Engineer: What is the target, and where does the binder sit on it?

Analyst: It is a eukaryotic protein containing a prolyl 4-hydroxylase alpha subunit Fe(2+) 2OG dioxygenase domain, and the sequence may cover just one domain. The binder, a 125-residue nanobody, is modelled against a surface made mostly of loops and strands. Nothing here comes from an assay: all structures and effects on binding are computed predictions.

Engineer: The target sequence is: MGPHLRGVVHAMQSPPFLAFLEALTGISPLIVDPTLFGAGLHQILRNGSLQIHADFNSHRQLRLERRVNVFLFLNHDWDDAWGGELELWNRPMTQCEARIAPVRNRLVVFSSTDYSYHGHADPLACPPHRSRRSIAMYYYTRDRPQWEM

The starting nanobody is: QVQLQESGGGLVQAGGSLRLSCAASGGTDNLYAMGWFRQAPGKEREFVAASNSAVGRDYYADSVRGRFTISRDNAKNTVYLEMNSLKPEDTAVYYCAAGTNPGMRSRTRDGYDFWGQGTQVTVSS

Folding the sequences together gives this model.
């Protein structure tokens, strides 16, 4: 990871950024996993896909609950025909409620529950020299309220 | 059991237009995606276009984008393919397909549960 992207990841762990997320989501106090497990730079190549799913949110060794996902998309000149929109689905999995193109400098924040369904089901149709790149960051609390269960 | 019936195929001159229709019957609840694939002699069946109402998006193969338009009447469980500026390369049997999983892959044939018998489209030069 280059020094500019490393600086962005560092900023996304900073107290001002955490305060911003707490104000935006109403979830506090947010904790960043110092090991960045599963976090950081992600790349999906042509013909790759991500089946619609909800994340596994319990960090048993640290006794933390993943509550907030943040994605920052990095892709210049992304063509709509290539697909790869982040799909956010309703709890019954009957309707996609939002389709978000993975374009450069787009920040997406969503709560992470056992029913926070997301993905991009269709294989990417981008050219061979292009990929879908993002920074994924995960934020935790010690407990999860019953109504998110 | 869901049954798909295609219509509208035929012979047309290059540059011409055709409109394909596909009506679904027999247990048509939850047909989230409906679409079209085609198969030319000696080739594998390939994706043409699809509409997935759960995603709220239409999909097109690169070879037909801008020339073909998919539309759907969910009340009639019918999907249409308006084919304009037809080329000899578009000659194929066109198959209607339908899928019941709202999160399915709309552009790959593995996502589709039901298939029609096909209708021949022939484009002469």
């Amino acid at each position: 990871m280059g020094p500019h992207l490393r600086g962005v990841v560092h900023a996304m762990q900073s107290p001002p950024f955490l305060a911003f997320l707490e104000a935006l989501t109403g979830i506090s106090p947010l904790i960043v996993d110092p090991t960045l497990f599963g976090a950081g730079l992600h790349q999906i190549l042509r013909n790759g896909s991500l089946q619609i799913h909800a994340d596994f949110n319990s960090h048993r060794q640290l006794r933390l609950e993943r509550r907030v996902n943040v994605f920052l998309f990095l892709n210049h000149d992304w063509d709509d025909a290539w697909g790869g929109e982040l799909e956010l689905w309703n709890r019954p999995m009957t309707q996609c409620e939002a389709r978000i193109a993975p374009v450069r400098n787009r920040l997406v924040v969503f709560s992470s529950t056992d029913y926070s369904y997301h993905g991009h089901a269709d294989p990417l149709a981008c050219p061979p020299h292009r990929s879908r790149r993002s920074i994924a960051m995960y934020y935790y609390t010690r407990d999860r309220p019953q109504w998110e269960m | 059991q869901v049954q798909l019936q295609e219509s509208g195929g035929g012979l047309v001159q290059a540059g011409g237009s055709l409109r394909l229709s596909c009506a679904a019957s027999g247990g048509t609840d939850n047909l989230y995606a409906m679409g079209w694939f085609r198969q030319a002699p000696g080739k594998e069946r390939e994706f043409v276009a699809a509409s997935n109402s759960a995603v709220g998006r239409d999909y097109y193969a690169d070879s037909v984008r801008g020339r073909f338009t998919i539309s759907r009447d969910n009340a009639k469980n019918t999907v249409y393919l308006e084919m304009n500026s037809l080329k000899p390369e578009d000659t194929a049997v066109y198959y209607c397909a339908a899928g019941t999983n709202p999160g399915m892959r709309s552009r790959t044939r593995d996502g589709y549960d039901f298939w029609g018998q096909g209708t021949q489209v022939t484009v002469s030069s």

How do they meet?

Analyst: Mainly through the binder's CDR2 and CDR3 loops. In CDR2, Ala54 and Val55 rest on target Trp89, while Arg57 forms salt bridges with target Asp80 and Glu85. In CDR3, Pro102 lies against target Trp89 and Thr94, and Arg105 through Thr108 follow the target loop of Ala121, Asp122 and Pro123.

Engineer: Each mutation goes into the current lead, the best binder so far. What does Thr108→Val in CDR3 do to the starting design?

Analyst: The mutant ranks far worse. Thr108 sits against target Pro123, and with valine the nanobody has no reliable predicted placement. Valine has nearly the same shape but replaces a hydroxyl with a methyl, so polarity may matter here, although the contacts don't explain so large a drop. The starting design stays.

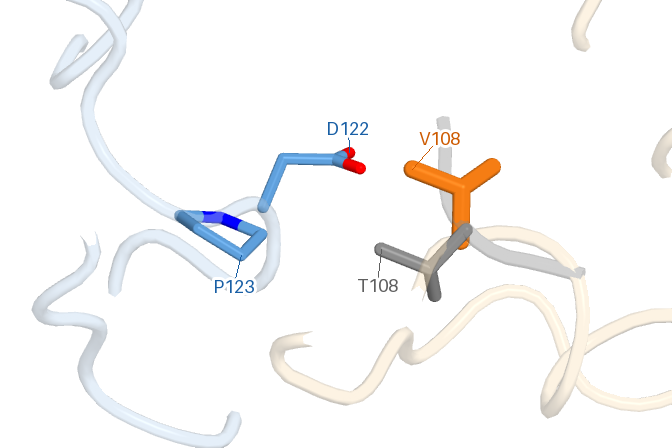
Thr108→Val is overlaid on the earlier pose near target Asp122 and Pro123, with the old side chain gray, the new one orange and target residues blue. Dashes in these pictures mark polar contacts in a single prediction; the discussion ignores those that don't recur across predictions.

Engineer: How about Met104→Gly, also in CDR3?

Analyst: It ranks better and becomes the current lead. Methionine only grazes target Ala121 and Asp122, and glycine just brushes Ala121, so no new contact explains the gain. Possibly the loop settles more easily with a flexible residue in place of a long, little-used side chain.

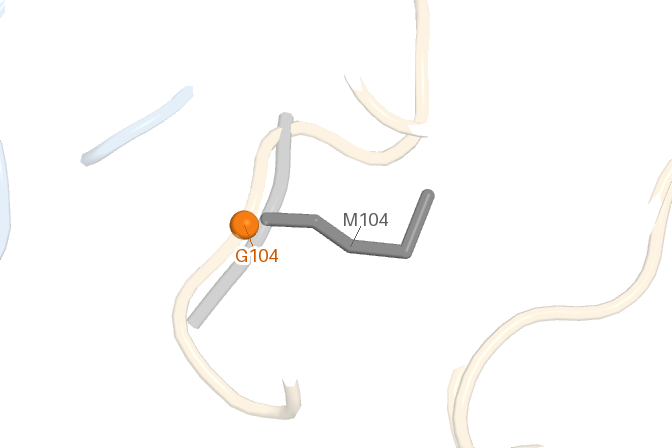
Met104→Gly is shown with no target residue near enough to draw.

Engineer: What happens with Ala54→Lys in CDR2 together with Arg105→Gly in CDR3?

Analyst: That pair is far inferior by the score and is dropped. In the current lead, Ala54 rests on target Trp89 and shares a backbone-to-backbone hydrogen bond with Cys96. Binder Arg105 hydrogen-bonds to target Ser49 and the Ala121 backbone, and lies along Ala121, Asp122 and Pro123. The mutant cannot be placed with confidence. Lysine may crowd a snug spot, and glycine removes a well-connected side chain, but their effects can't be separated.

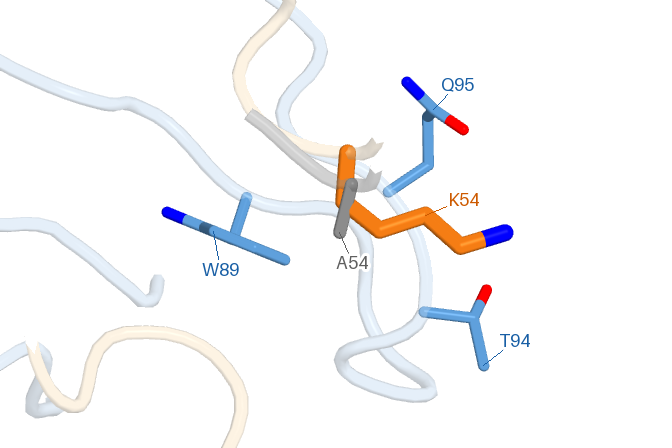
Ala54→Lys is shown with target Trp89, Thr94 and Gln95.

Engineer: And Val55→Arg in CDR2?

Analyst: It outperforms the current lead in silico and is carried forward. Valine leans on target Trp89. Arginine keeps that contact, reaches Glu87 and Cys96, forms a salt bridge with Glu87, and hydrogen-bonds through its backbone to target Arg99. It plausibly suits this strand because its long stem can cover the tryptophan while its charged tip meets the nearby acid. The gain comes even though binder Arg57 loses its hydrogen bond and salt bridge to target Asp80, and binder Pro102 loses its packing against Thr94.

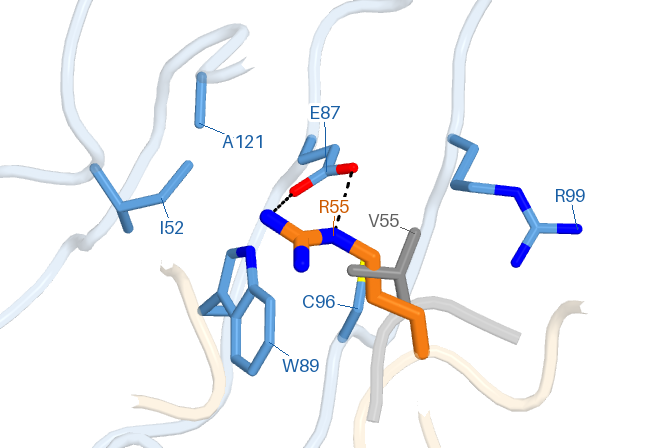
Val55→Arg is shown among target Ile52, Glu87, Trp89, Cys96, Arg99 and Ala121.

Engineer: What about Ser106→Thr with Arg107→Lys, in CDR3?

Analyst: This mutant is superior by the score, so both mutations join the current lead. Before and after, both positions hydrogen-bond through their backbones to target Asp122, and residue 107 also presses against it. Backbone bonds can survive a change of side chain, but unchanged contacts don't explain the improvement, and neither mutation can take the credit alone.

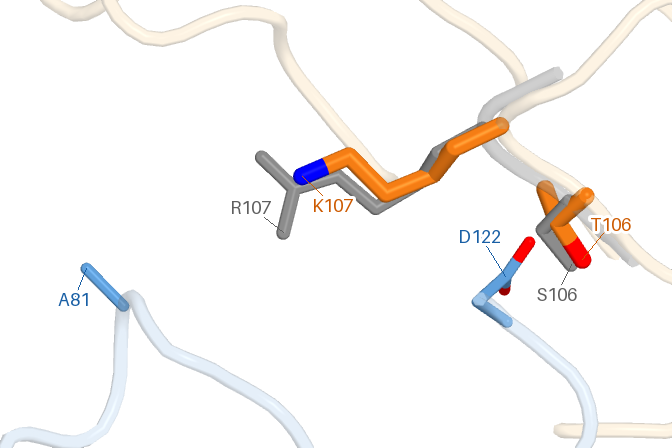
Ser106→Thr and Arg107→Lys are shown with target Ala81 and Asp122.

Engineer: How does Tyr32→Glu in CDR1 fare alongside Arg57→Leu in CDR2?

Analyst: It ranks far worse, and neither is kept. Tyr32 only skims target Thr94. Binder Arg57 makes a salt bridge with target Glu85 and lies against Arg99, despite their like charges. The mutant has no dependable pose from which to read new contacts. The cause could be the lost salt bridge, the added negative charge, or both.

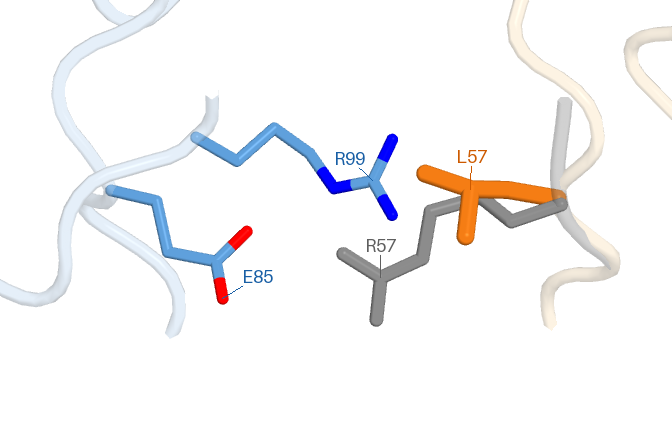
Arg57→Leu is overlaid on the earlier pose beside target Glu85 and Arg99.

Engineer: What does Tyr32→Asn do?

Analyst: It ranks about level, so the current lead stands. The faint touch on target Thr94 disappears, and asparagine finds no steady partner. That suggests the aromatic ring contributes little to the interface.

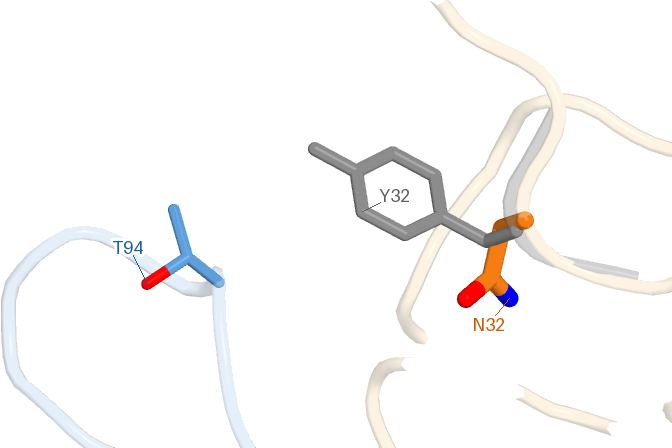
Tyr32→Asn is shown with target Thr94.

Engineer: And Arg57→Leu by itself?

Analyst: The ranking is essentially unchanged, and arginine stays. Leucine still lies against target Arg99, giving up the Glu85 salt bridge but also removing the like-charge pairing, effects that may offset each other. The earlier double mutant's drop therefore points to Tyr32→Glu, alone or in combination with leucine.

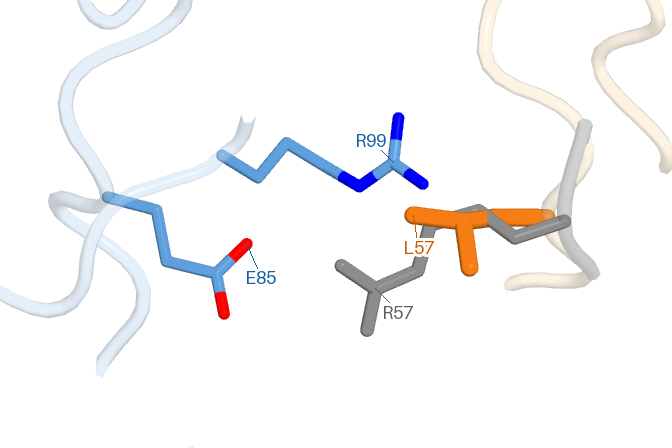
Arg57→Leu is shown with target Glu85 and Arg99.

Engineer: Back in CDR3, what comes of Thr108→Gly?

Analyst: It underperforms in silico and is set aside. The packing against target Pro123 is lost, leaving only a glancing contact with Asp122. Lost bulk can't be the whole story at this position, since valine keeps the bulk and fares worse still. Threonine's mix of shape and polarity may be what fits, though no hydrogen bond from its hydroxyl to the target appears.

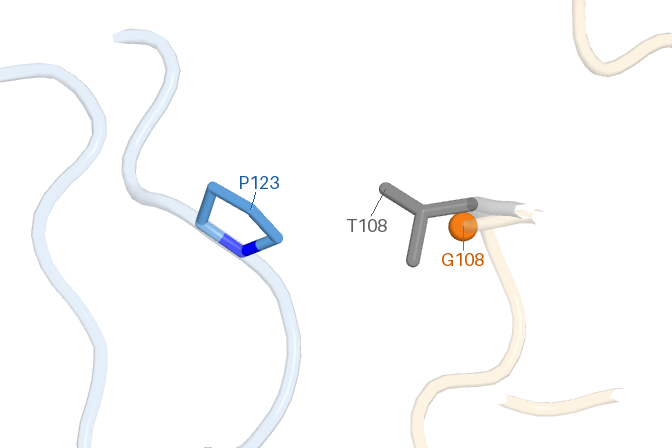
Thr108→Gly is shown beside target Pro123.

Engineer: What about Tyr32→Phe in CDR1 with Arg105→Val in CDR3?

Analyst: The pair ranks worse, leaving the current lead in place. Phenylalanine skims target Thr94 just as tyrosine does. Valine still meets target Ala121 and Asp122, but loses Pro123 and the hydrogen bonds to Ser49 and the Ala121 backbone. A short, nonpolar side chain cannot supply those bonds, which makes position 105 the likelier cause, though this mutant alone doesn't establish it.

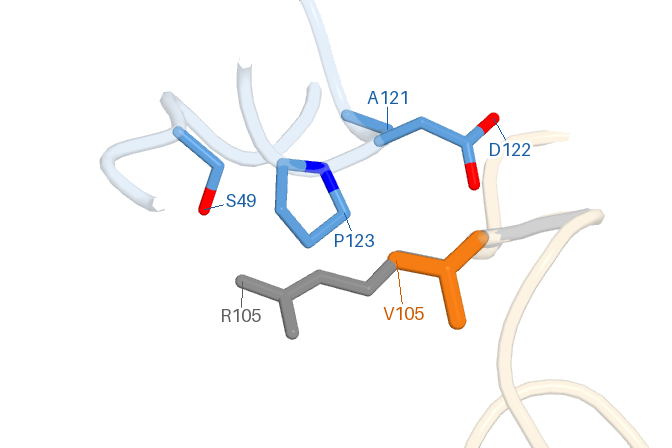
Arg105→Val is shown with target Ser49, Ala121, Asp122 and Pro123.

Engineer: How does Arg57→Lys in CDR2 compare?

Analyst: By the score it is about even, and it isn't adopted. Lysine reproduces the salt bridge to target Glu85, the packing against Arg99 and the closeness of like charges. Together with the leucine result, this suggests a tolerant position.

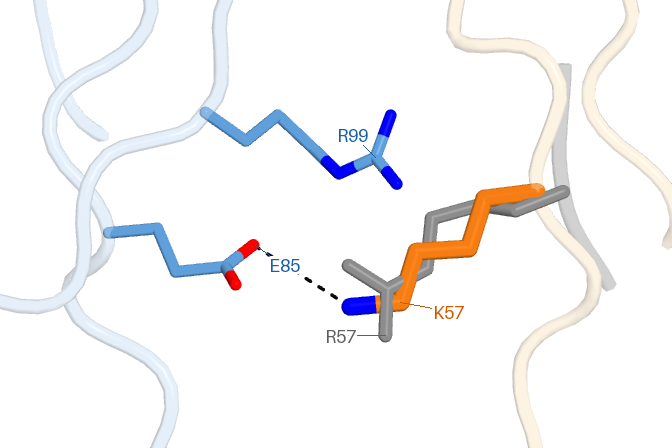
Arg57→Lys is shown near target Glu85 and Arg99.

Engineer: And Tyr59→Phe, in the same loop?

Analyst: It ranks about the same, so tyrosine remains. A marginal contact with target Glu87 gives way to an equally marginal one with Asp122. The tyrosine hydroxyl seems to do little at this edge of the interface.

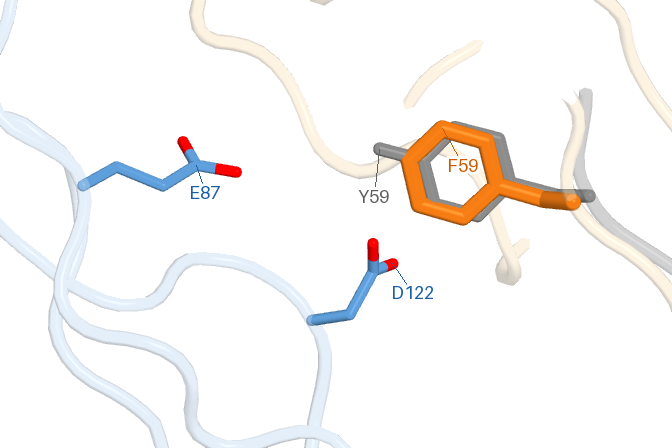
Tyr59→Phe is shown with target Glu87 and Asp122.

Engineer: What does Tyr32→Phe do alone?

Analyst: It roughly ties with the current lead and isn't kept. Either ring only brushes target Thr94. Because this mutation is neutral alone, Arg105→Val most likely accounts for the drop when the two are paired.

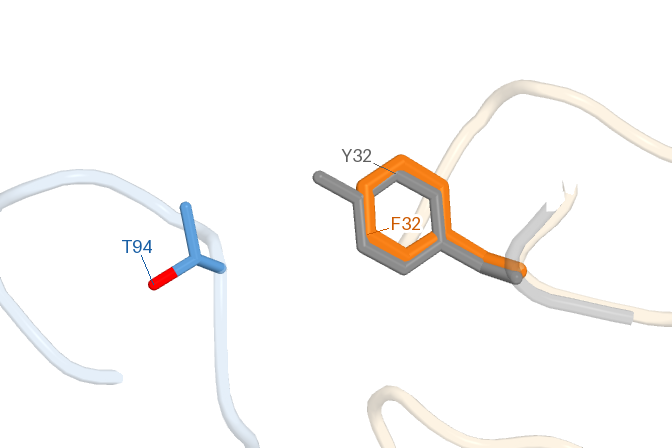
Tyr32→Phe is shown beside target Thr94.

Engineer: How about Pro102→Arg in CDR3?

Analyst: It underperforms by a wide margin in silico, so proline stays. In the current lead, Pro102 rests on target Trp89 and is back against Thr94. With arginine, no trustworthy pose emerges. Proline offers a compact nonpolar surface and restricts the backbone, so a long, charged replacement may disturb both the fit and the loop's shape.

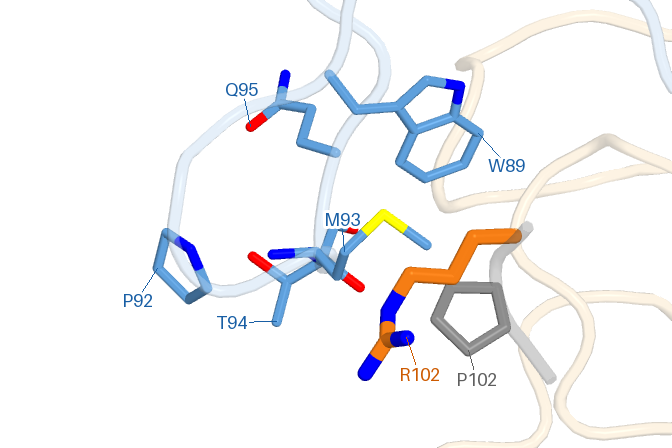
Pro102→Arg is overlaid on the earlier pose near target Trp89, Pro92, Met93, Thr94 and Gln95.

Engineer: And next door, Gly103→Tyr?

Analyst: There is no real change in rank, and glycine is retained. Glycine lightly touches target Ile52, Trp89, Met93 and Ala121, whereas tyrosine packs against Ile52, Trp89 and Met93. An aromatic ring suits such hydrophobic neighbours, so the contacts don't explain the lack of gain. Losing glycine's backbone freedom may cancel the benefit.

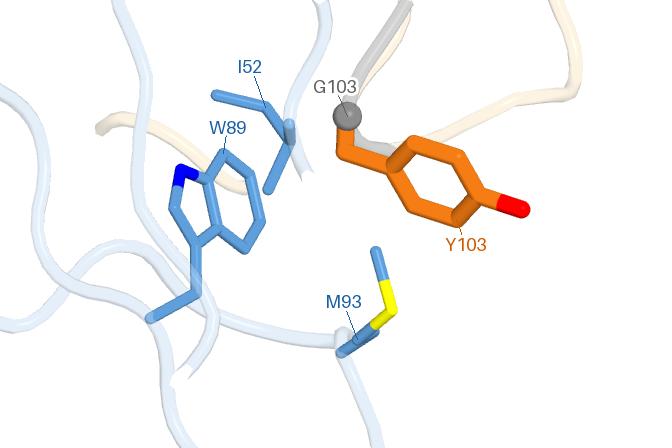
Gly103→Tyr is shown with target Ile52, Trp89 and Met93.

Engineer: Which design comes out best overall?

Analyst: The one carrying Val55→Arg, Met104→Gly, Ser106→Thr and Arg107→Lys. It ranks far better than the start, and its interface is predicted with confidence.

Its sequence is: QVQLQESGGGLVQAGGSLRLSCAASGGTDNLYAMGWFRQAPGKEREFVAASNSARGRDYYADSVRGRFTISRDNAKNTVYLEMNSLKPEDTAVYYCAAGTNPGGRTKTRDGYDFWGQGTQVTVSS

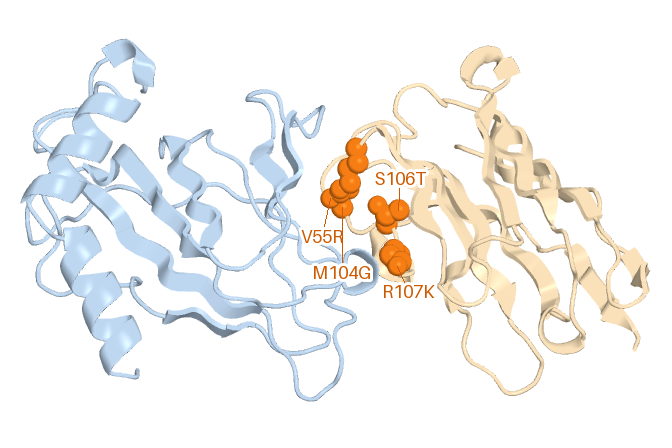
The whole final complex is shown with the target pale blue, the binder pale orange and side chains that differ from the start as orange spheres.

Engineer: So what does this target want from a binder?

Analyst: The predictions favor covering target Trp89 and following the loop from Ala121 to Pro123. Around the tryptophan, they favor compact binder residues, Ala54 and Pro102, plus Arg55, which also reaches target Glu87. Along the loop, they favor binder Arg105 for its reach and hydrogen bonds, Thr106 and Lys107 as a pair with backbones bonded to target Asp122, and a small, polar Thr108 against Pro123. Glycine is preferred to methionine at binder position 104.

Binder positions 32, 57, 59 and 103 accept the single mutations tried without gaining from them. The predictions disfavor arginine at 102, valine or glycine at 108, and probably a short side chain at 105. Lysine at 54 and glutamate at 32 also deserve caution, though each appears only alongside another mutation.